The target is a bacterial DUF4286 family protein.

Target sequence: MSTVYEVDLDLDAAIAEDYLAWLREHVAEILALPGFVDAQIQAVRDPAPASDRVRLCVSYRLDGPASLEAYLRDHAPRLRAQGMERFGGRFSASRRVMDILPR

Starting nanobody sequence: QVQLVESGGGLVQAGGSLRLSCAASGFTLSGYVIRWYRQAPGKEREWVAAILEAFGPTYYADSVKGRFTISRDNAKNTVYLQMNSLKPEDTAVYYCNVVSLQPNGVFRNYWGQGTQVTVSA

Backbone model:
């Protein structure tokens, strides 16, 4: 059963270009971890963010919920700390987990 | 067009070693995530190992840790999987996989055709 892990990012527009360059490398690192199949980085168009903000959505597809649980236990604290260390206070993140329904 | 070609599979006795190669054409491996998967008969494809950049972090499935080593040689545009202390449970078709960031923000998977590894008791 495939699992979707979605990260919504609200960025200060002043850091958005640097954040996105870093984010591409960050997502690639995550895709090297067990159970991560693919990902997308999307900019939120609607609802439009305030003029001083940029909203991004990163969607990861995993091979199942056990792989996500392992990621959250073994890797997420370190990987989340990378963003905080580099951009702390200039962004926020919220997260959502979904299952892809069978056909 | 991106192509991945695996080689180095074969028949080996338990306890033996093999080195798999994955040669890439149509793109340069530098800056990509490269993974090895395997599929035994009647089973789902299973993640085995991954490497991010040359000399960068490597990751392994628990079932192969300490026995398998993934590496890449960017000058040869090739990724390797050194498999030591092989067990009959390692018998599978081994696939090379590359994940590439596309201009539209999608990370796309590319797969090789696979190479058979058979470990006899």
């Amino acid at each position: 059963m495939s699992t979707v892990y979605e990260v919504d990012l609200d960025l200060d527009a002043a850091i958005a270009e640097d954040y996105l360059a870093w984010l591409r490398e960050h997502v690639a690192e995550i895709l090297a971890l067990p159970g991560f199949v693919d990902a997308q980085i999307q900019a939120v168009r609607d609802p439009a963010p305030a003029s001083d903000r940029v909203r991004l959505c990163v969607s990861y597809r995993l091979d199942g919920p056990a792989s996500l649980e392992a990621y959250l236990r073994d890797h997420a604290p370190r990987l989340r700390a990378q963003g905080m260390e580099r951009f702390g206070g200039r962004f926020s993140a919220s997260r959502r987990v979904m299952d892809i329904l069978p056909r | 067009q991106v192509q991945l070609v695996e080689s180095g599979g074969g028949l080996v006795q338990a306890g033996g070693s093999l080195r798999l190669s994955c040669a890439a054409s149509g793109f340069t491996l530098s800056g990509y995530v490269i993974r090895w998967y395997r599929q035994a008969p009647g089973k789902e494809r299973e993640w085995v190992a991954a490497i991010l950049e040359a000399f960068g972090p490597t990751y392994y499935a628990d079932s192969v840790k300490g026995r398998f080593t993934i590496s890449r040689d960017n000058a040869k545009n090739t990724v390797y999987l050194q498999m030591n202390s092989l067990k009959p449970e390692d018998t599978a078709v081994y696939y090379c996989n590359v994940v590439s960031l596309q201009p539209n923000g999608v990370f796309r998977n590319y797969w090789g055709q696979g190479t058979q590894v058979t470990v006899s008791a």

All structures and binding outcomes here are computed predictions, with no measured affinities behind them.

## Variant 1

What happens when the starting nanobody, the first parent, changes tyrosine 59 to glutamate and phenylalanine 107 to tryptophan?

Result: The variant underperforms in silico. Glu59 keeps tyrosine's contact with target Leu33 but loses Ala32. Trp107 retains the backbone hydrogen bond to target Ala39 but no longer touches Ile41. Either loss of nonpolar contact could be responsible, and the parent stays.

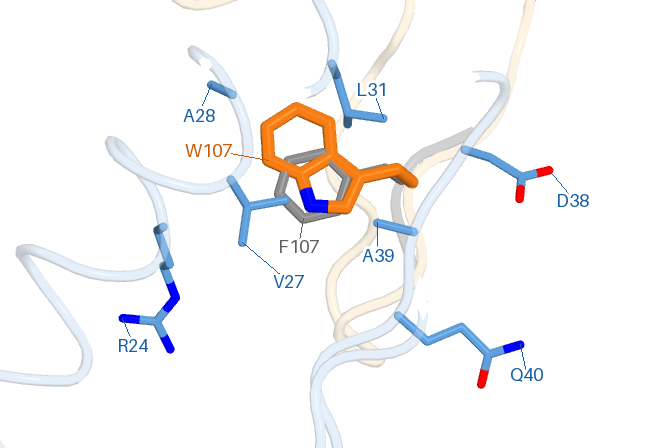
Phenylalanine 107 to tryptophan near target Val27, Leu31 and Ala39, with the old side chain gray, the new one orange and target residues blue. The close-ups each come from a single predicted structure, whose polar contacts are dashed; the text counts only contacts that most of the models share.

## Variant 2

How does the binder fare with glycine 105 to leucine and asparagine 109 to glycine?

Result: It is a poorer predicted binder. Leu105 adds contacts with target Leu20, Arg24 and Ile41, while Gly109 gives up the hydrogen bond to the backbone of target Val37. The added packing may not make up for that bond.

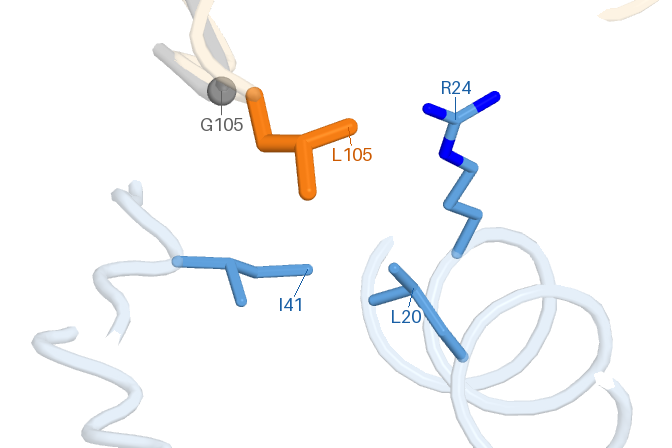
Glycine 105 to leucine beside target Leu20, Arg24 and Ile41.

## Variant 3

What follows from changing alanine 50 to tyrosine and tyrosine 59 to phenylalanine?

Result: This variant underperforms badly in silico, and no reliable complex emerges. In the parent, both residues rest against target Ala32. A ring may be too large for the space Ala50 fills, though the change at 59 could also contribute.

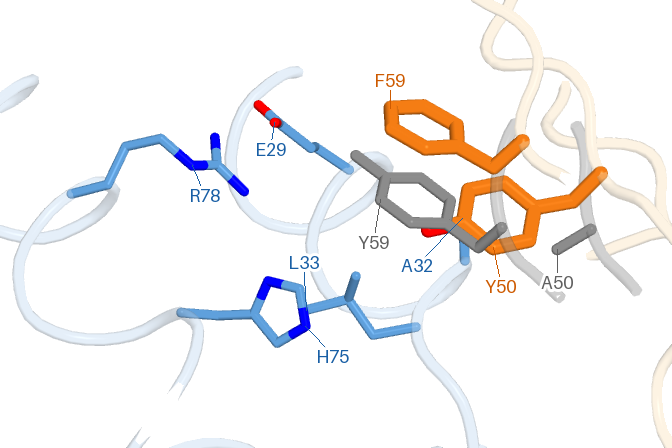
Alanine 50 to tyrosine and tyrosine 59 to phenylalanine near target Glu29, Ala32 and Leu33.

## Variant 4

What is the effect of valine 33 to proline with tyrosine 59 to isoleucine?

Result: The pair gives a poorer predicted binder. The binder's Pro33 meets target Ala28 and Ala32 as valine does, but Ile59 loses target Ala32 and keeps only Leu33. Isoleucine's shorter reach or proline's backbone constraint may be the cost.

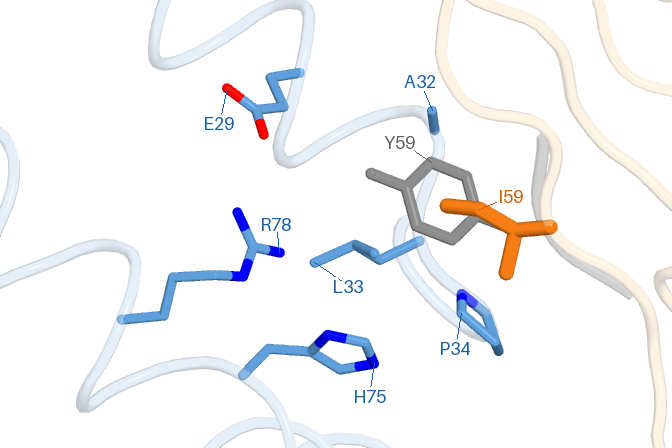
Tyrosine 59 to isoleucine beside target Ala32, Leu33 and Pro34.

## Variant 5

How do tyrosine 59 to valine and asparagine 104 to tyrosine compare with the parent?

Result: They make a far poorer predicted binder, whose placement is uncertain. The parent's Tyr59 covers target Ala32 and Leu33, whereas its Asn104 only grazes target Ile41. Lost coverage is a plausible cause, as is new bulk at 104.

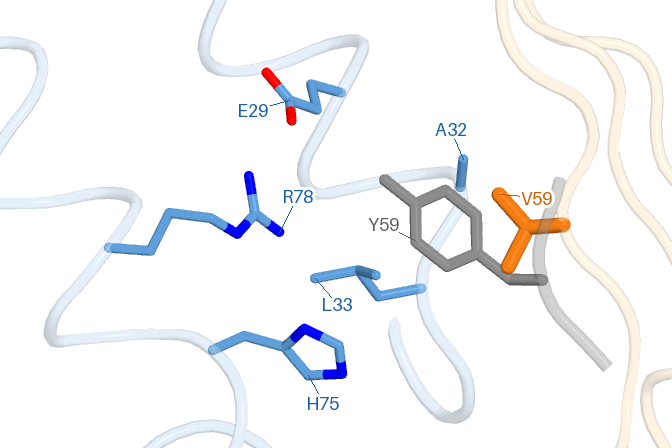
Tyrosine 59 to valine near target Glu29, Ala32 and Leu33.

## Variant 6

What comes of arginine 35 to phenylalanine and leucine 101 to proline?

Result: In silico, the variant underperforms by a wide margin and has no dependable binding mode. The parent's Arg35 hydrogen-bonds to the target backbone at Leu31, Phe36 and Val37, which a phenyl ring cannot do. Proline may also distort the loop that holds Leu101 against target Arg24.

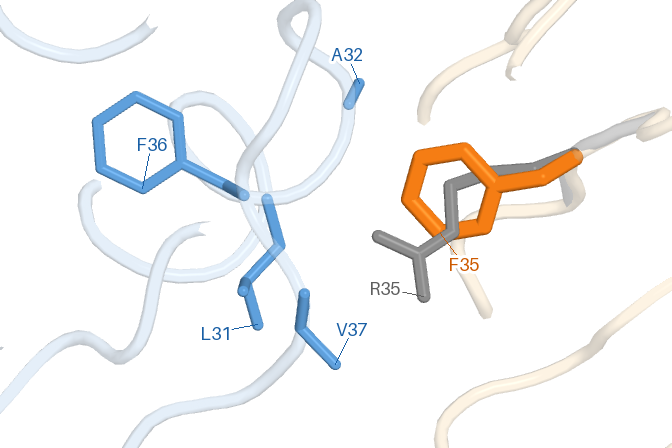
Arginine 35 to phenylalanine, laid onto the parent's pose, near target Leu31, Phe36 and Val37.

## Variant 7

What about alanine 50 to leucine together with asparagine 104 to tyrosine?

Result: This is a much poorer predicted binder, with no trustworthy model of the complex. Leucine may crowd the spot where Ala50 meets target Ala32, in keeping with variant 3. However, Tyr104 also appears in variant 5, so neither change can be singled out.

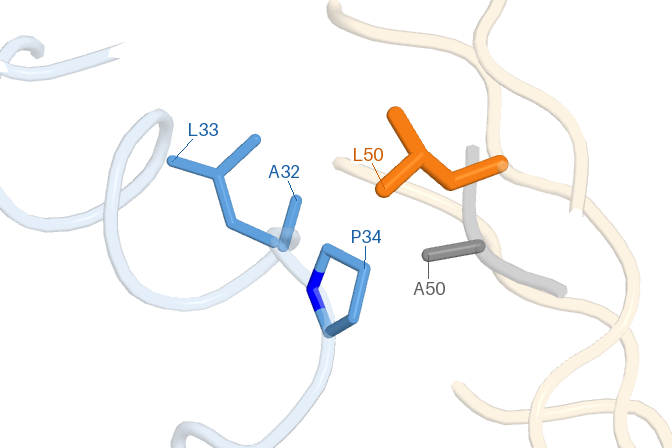
Alanine 50 to leucine facing target Ala32, Leu33 and Pro34.

## Variant 8

How does the design respond to tyrosine 59 to methionine and phenylalanine 107 to valine?

Result: It heavily underperforms in silico and cannot be placed with confidence. The parent's Phe107 lies across target Val27, Ala28, Leu31, Ala39 and Ile41, a nonpolar patch spanning helix and strand. Valine is probably too small to cover it, and the ring at 59 is gone too.

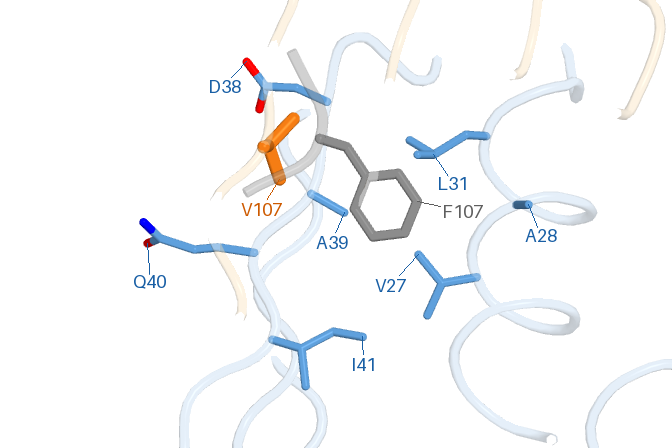
Phenylalanine 107 to valine among target Val27, Ala28, Leu31, Ala39 and Ile41.

## Variant 9

What do leucine 29 to phenylalanine and valine 33 to alanine do?

Result: Predicted binding is far poorer, and the binder's position is unresolved. Its original Val33 touches target Ala28 and Ala32, so alanine may leave a gap. The parent's Leu29 has no lasting target contact, so any effect there may come through loop shape.

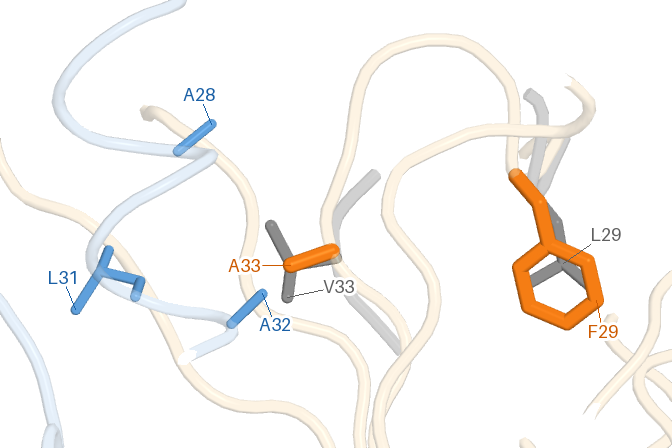
Valine 33 to alanine and leucine 29 to phenylalanine, with target Ala28, Leu31 and Ala32.

## Variant 10

Where do glutamate 53 to alanine and proline 57 to serine leave the design?

Result: It outperforms the parent in silico, and both changes carry forward. Neither CDR2 position makes a stable target contact before or after, so contacts do not explain the gain. Removing a negative charge or freeing the loop's backbone might help indirectly.

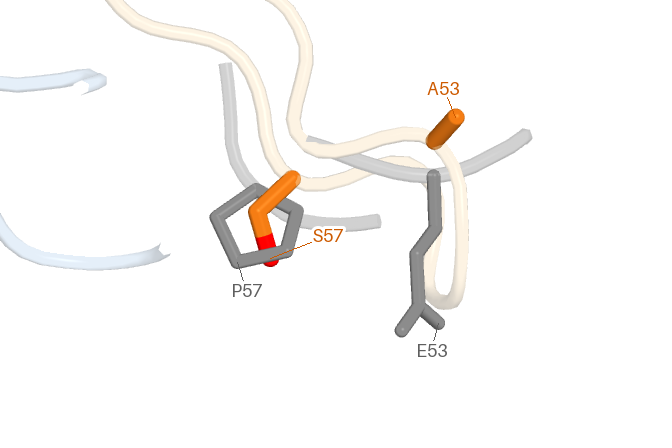
Glutamate 53 to alanine and proline 57 to serine, with no target residue close enough to draw.

## Variant 11

How does this parent take leucine 101 to asparagine and phenylalanine 107 to arginine?

Result: The variant is a far poorer predicted binder, without a credible bound arrangement. In the parent, Leu101 leans on target Arg24, and the Phe107 ring covers the patch around target Leu31. Polar replacements probably suit this surface badly, especially if arginine's charge must be buried.

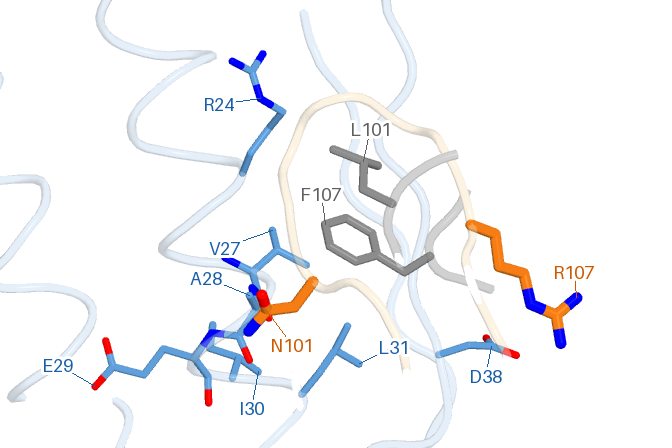
Phenylalanine 107 to arginine and leucine 101 to asparagine, laid onto the parent's pose, near target Arg24, Val27 and Leu31.

## Variant 12

What happens with alanine 54 to leucine and phenylalanine 55 to threonine?

Result: A better predicted binder emerges and becomes the parent. Neither original residue engages the target steadily. Leu54 now brushes target Glu25, while Thr55 still has no regular partner. So light a contact hardly explains the gain.

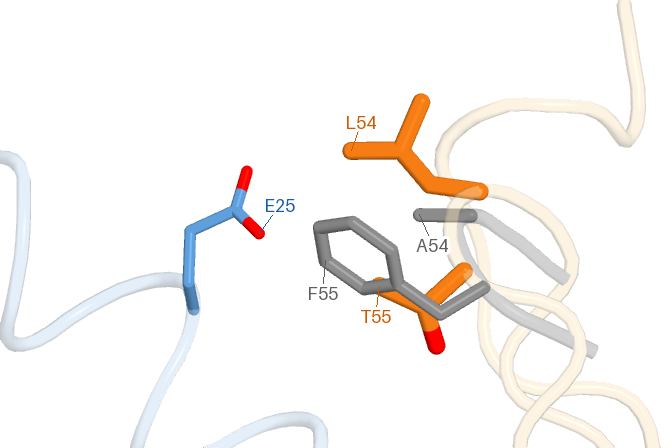
Alanine 54 to leucine and phenylalanine 55 to threonine, with target Glu25.

## Variant 13

What is the effect of leucine 52 to valine and glycine 105 to aspartate?

Result: The variant greatly outperforms the parent in silico and replaces it. Asp105 forms a salt bridge with target Arg24 and rests against Ile41, keeping the backbone hydrogen bond to that residue. Val52 stays against target Glu29 but leaves Ala32.

Nearby, the binder's Leu54 settles onto target Glu25, and its Thr55 and Ser57 gain hydrogen bonds to target Glu29. The smaller valine may let CDR2 sit closer while aspartate supplies a complementary charge, but the two contributions cannot be separated here.

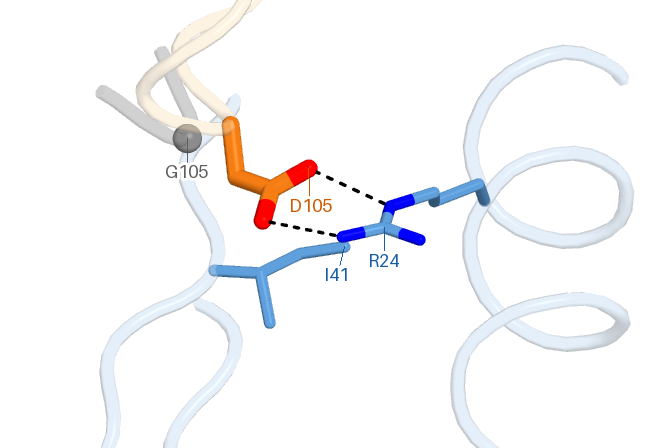
Glycine 105 to aspartate beside target Arg24 and Ile41.

## Variant 14

How do aspartate 105 to asparagine and asparagine 109 to glutamine fare?

Result: Together they underperform in silico. Neutral Asn105 makes a hydrogen bond to target Arg24 in place of the salt bridge. The longer Gln109 touches target Val37 but loses the bond to its backbone. These losses seem to outweigh new contacts from binder Val106 to target Gln40 and binder Phe107 to target Arg24.

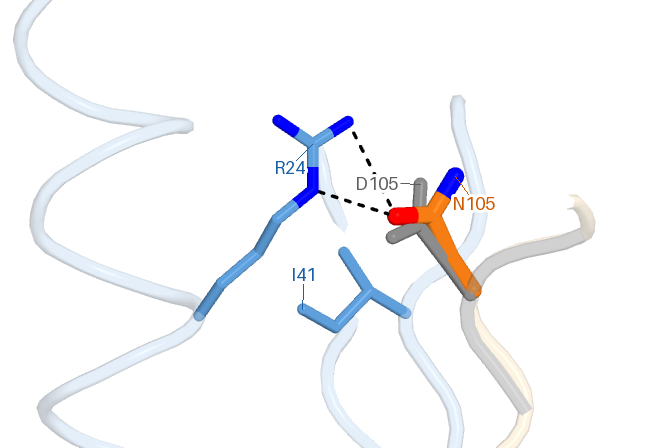
Aspartate 105 to asparagine beside target Arg24 and Ile41.

## Variant 15

What follows from leucine 101 to aspartate and asparagine 109 to arginine?

Result: The design is a much poorer predicted binder. It shifts on the target, with Asp101 now forming a salt bridge to target Arg24 while Asp105 loses its hold on target Arg24 and Ile41. Arg109 gives up the bond to target Val37 and approaches the target's like-charged Arg61. Despite some new packing, the variant apparently just trades one salt bridge for another while adding repulsion.

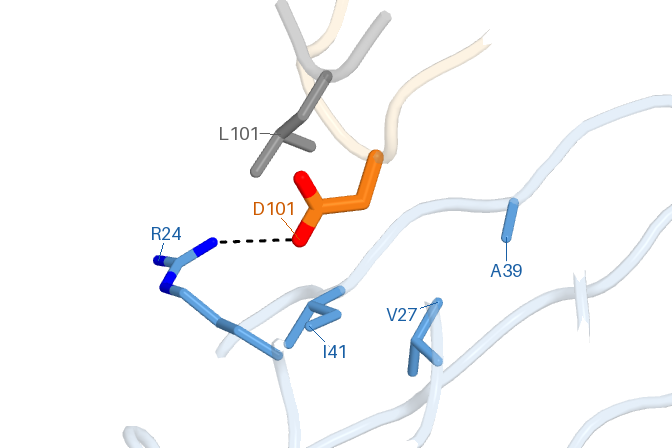
Leucine 101 to aspartate near target Arg24 and Ile41, with the parent laid onto the new pose.

## Variant 16

What comes of valine 52 to isoleucine and valine 106 to threonine?

Result: This variant underperforms sharply in silico. Ile52 still meets target Glu29, but the binder's Thr55 and Ser57 lose their hydrogen bonds to it, and Leu54 leaves target Glu25. Position 106 only skims the target either way. Since those CDR2 contacts are also missing with leucine at 52, extra bulk there may hold the loop away.

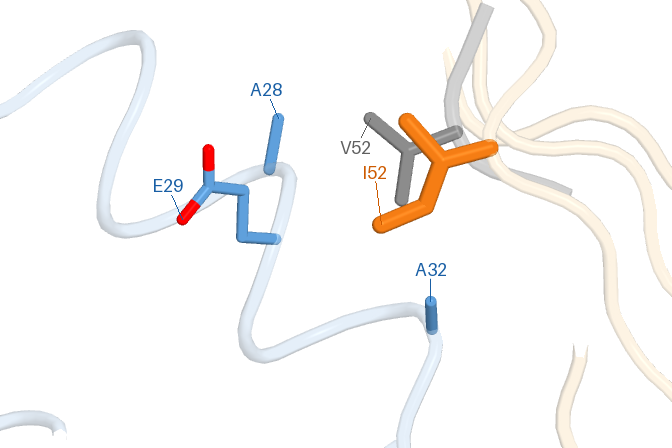
Valine 52 to isoleucine near target Ala28, Glu29 and Ala32.

## Variant 17

How does the binder respond to serine 57 to aspartate and aspartate 105 to arginine?

Result: Its predicted binding is far poorer. Asp57 puts a negative charge beside target Glu29 where serine offers a hydrogen bond, and binder Val52 and Thr55 lose that partner too. Arg105 reaches target Leu20 and keeps its backbone bond, but faces the target's positive Arg24. Repulsion at both sites is a likely explanation.

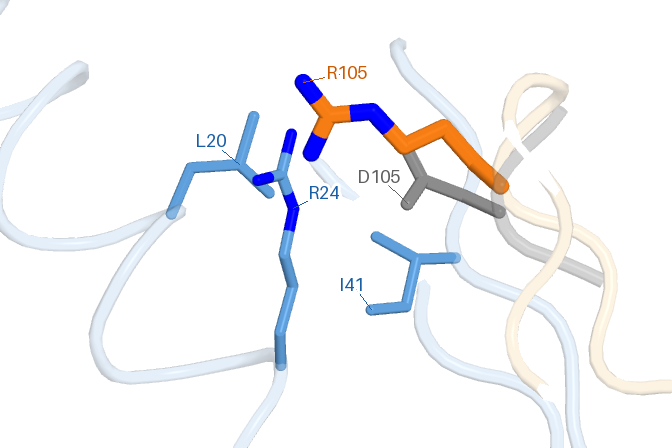
Aspartate 105 to arginine near target Leu20, Arg24 and Ile41.

## Variant 18

What do tyrosine 59 to phenylalanine and valine 99 to proline do?

Result: The pair underperforms markedly in silico. In this parent, Tyr59 hydrogen-bonds to target Glu29. Phe59 covers target Ala32, Leu33 and Pro34 but lacks the hydroxyl for that bond, and binder Leu54, Thr55 and Ser57 lose their contacts as well. Pro99 sits more firmly against target Leu31 than valine does. The hydroxyl may support the whole CDR2 network, though proline could also disturb the binder.

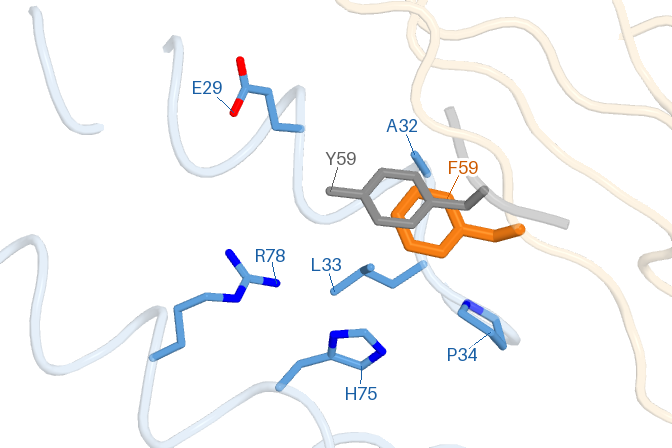
Tyrosine 59 to phenylalanine beside target Glu29, Ala32, Leu33 and Pro34.

## Variant 19

What happens with serine 57 to asparagine and leucine 101 to glutamate?

Result: The variant is a far poorer predicted binder, so the parent stays. Asn57 preserves the hydrogen bond to target Glu29. Glu101 lies against target Arg24, Val27 and Ile41 without forming a salt bridge, and binder Phe107 loses target Ala28. The contacts explain little of so large a drop, although an unpaired charge in partly nonpolar surroundings may be costly.

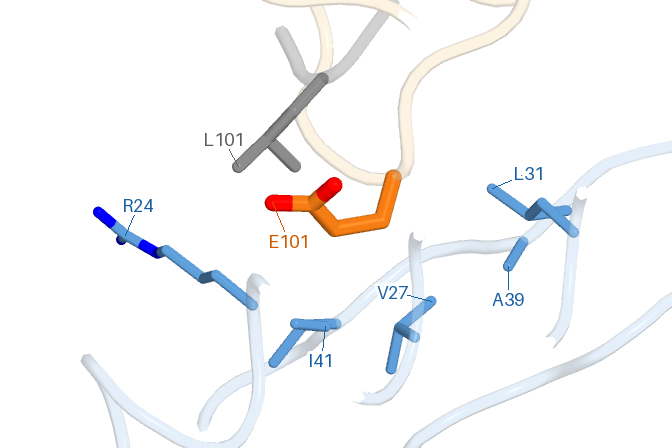
Leucine 101 to glutamate near target Arg24, Val27 and Ile41, with the parent laid onto the new pose.

## What the predictions favor

The best design is variant 13, a far better predicted binder than the start, with a confidently modelled interface. It carries leucine 52 to valine, glutamate 53 to alanine, alanine 54 to leucine, phenylalanine 55 to threonine, proline 57 to serine and glycine 105 to aspartate.

Final sequence: QVQLVESGGGLVQAGGSLRLSCAASGFTLSGYVIRWYRQAPGKEREWVAAIVALTGSTYYADSVKGRFTISRDNAKNTVYLQMNSLKPEDTAVYYCNVVSLQPNDVFRNYWGQGTQVTVSA

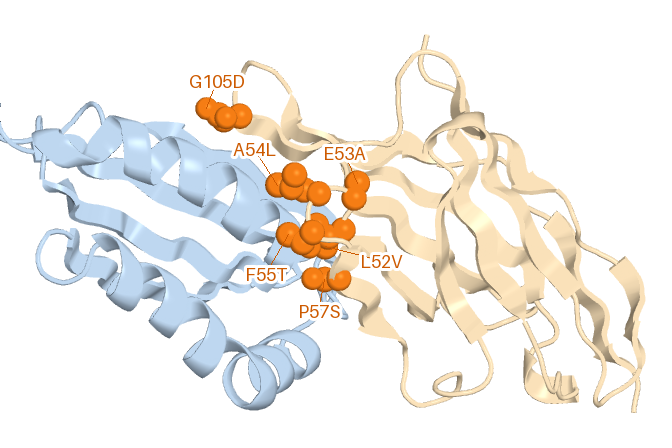
The whole final complex, with the target pale blue, the binder pale orange and side chains that differ from the start as orange spheres.

Because the changes come in pairs, preferences at single positions are inferences. The predictions favor a nonpolar center, with binder Phe107 over target Val27, Ala28, Leu31 and Ala39. The binder's compact Val33 and Ala50 meet target Ala32, and its Trp47 meets target Pro34. Binder Arg35 and Asn109 hydrogen-bond to the target's backbone, while the main chain at 105 and 107 pairs with the target strand at Ile41 and Ala39.

Around that center, the target's charges call for matching partners. Target Arg24 is best served by aspartate at 105, with leucine at 101 alongside. Target Glu29 suits the hydroxyls of binder Thr55, Ser57 and Tyr59, with a small valine at 52 and with Leu54 against target Glu25.

The predictions disfavor extra bulk at binder positions 50 and 52, polar or charged residues at 101, replacement of Arg35, Tyr59, Phe107 or Asn109, and like charges facing target Arg24, Glu29 or Arg61.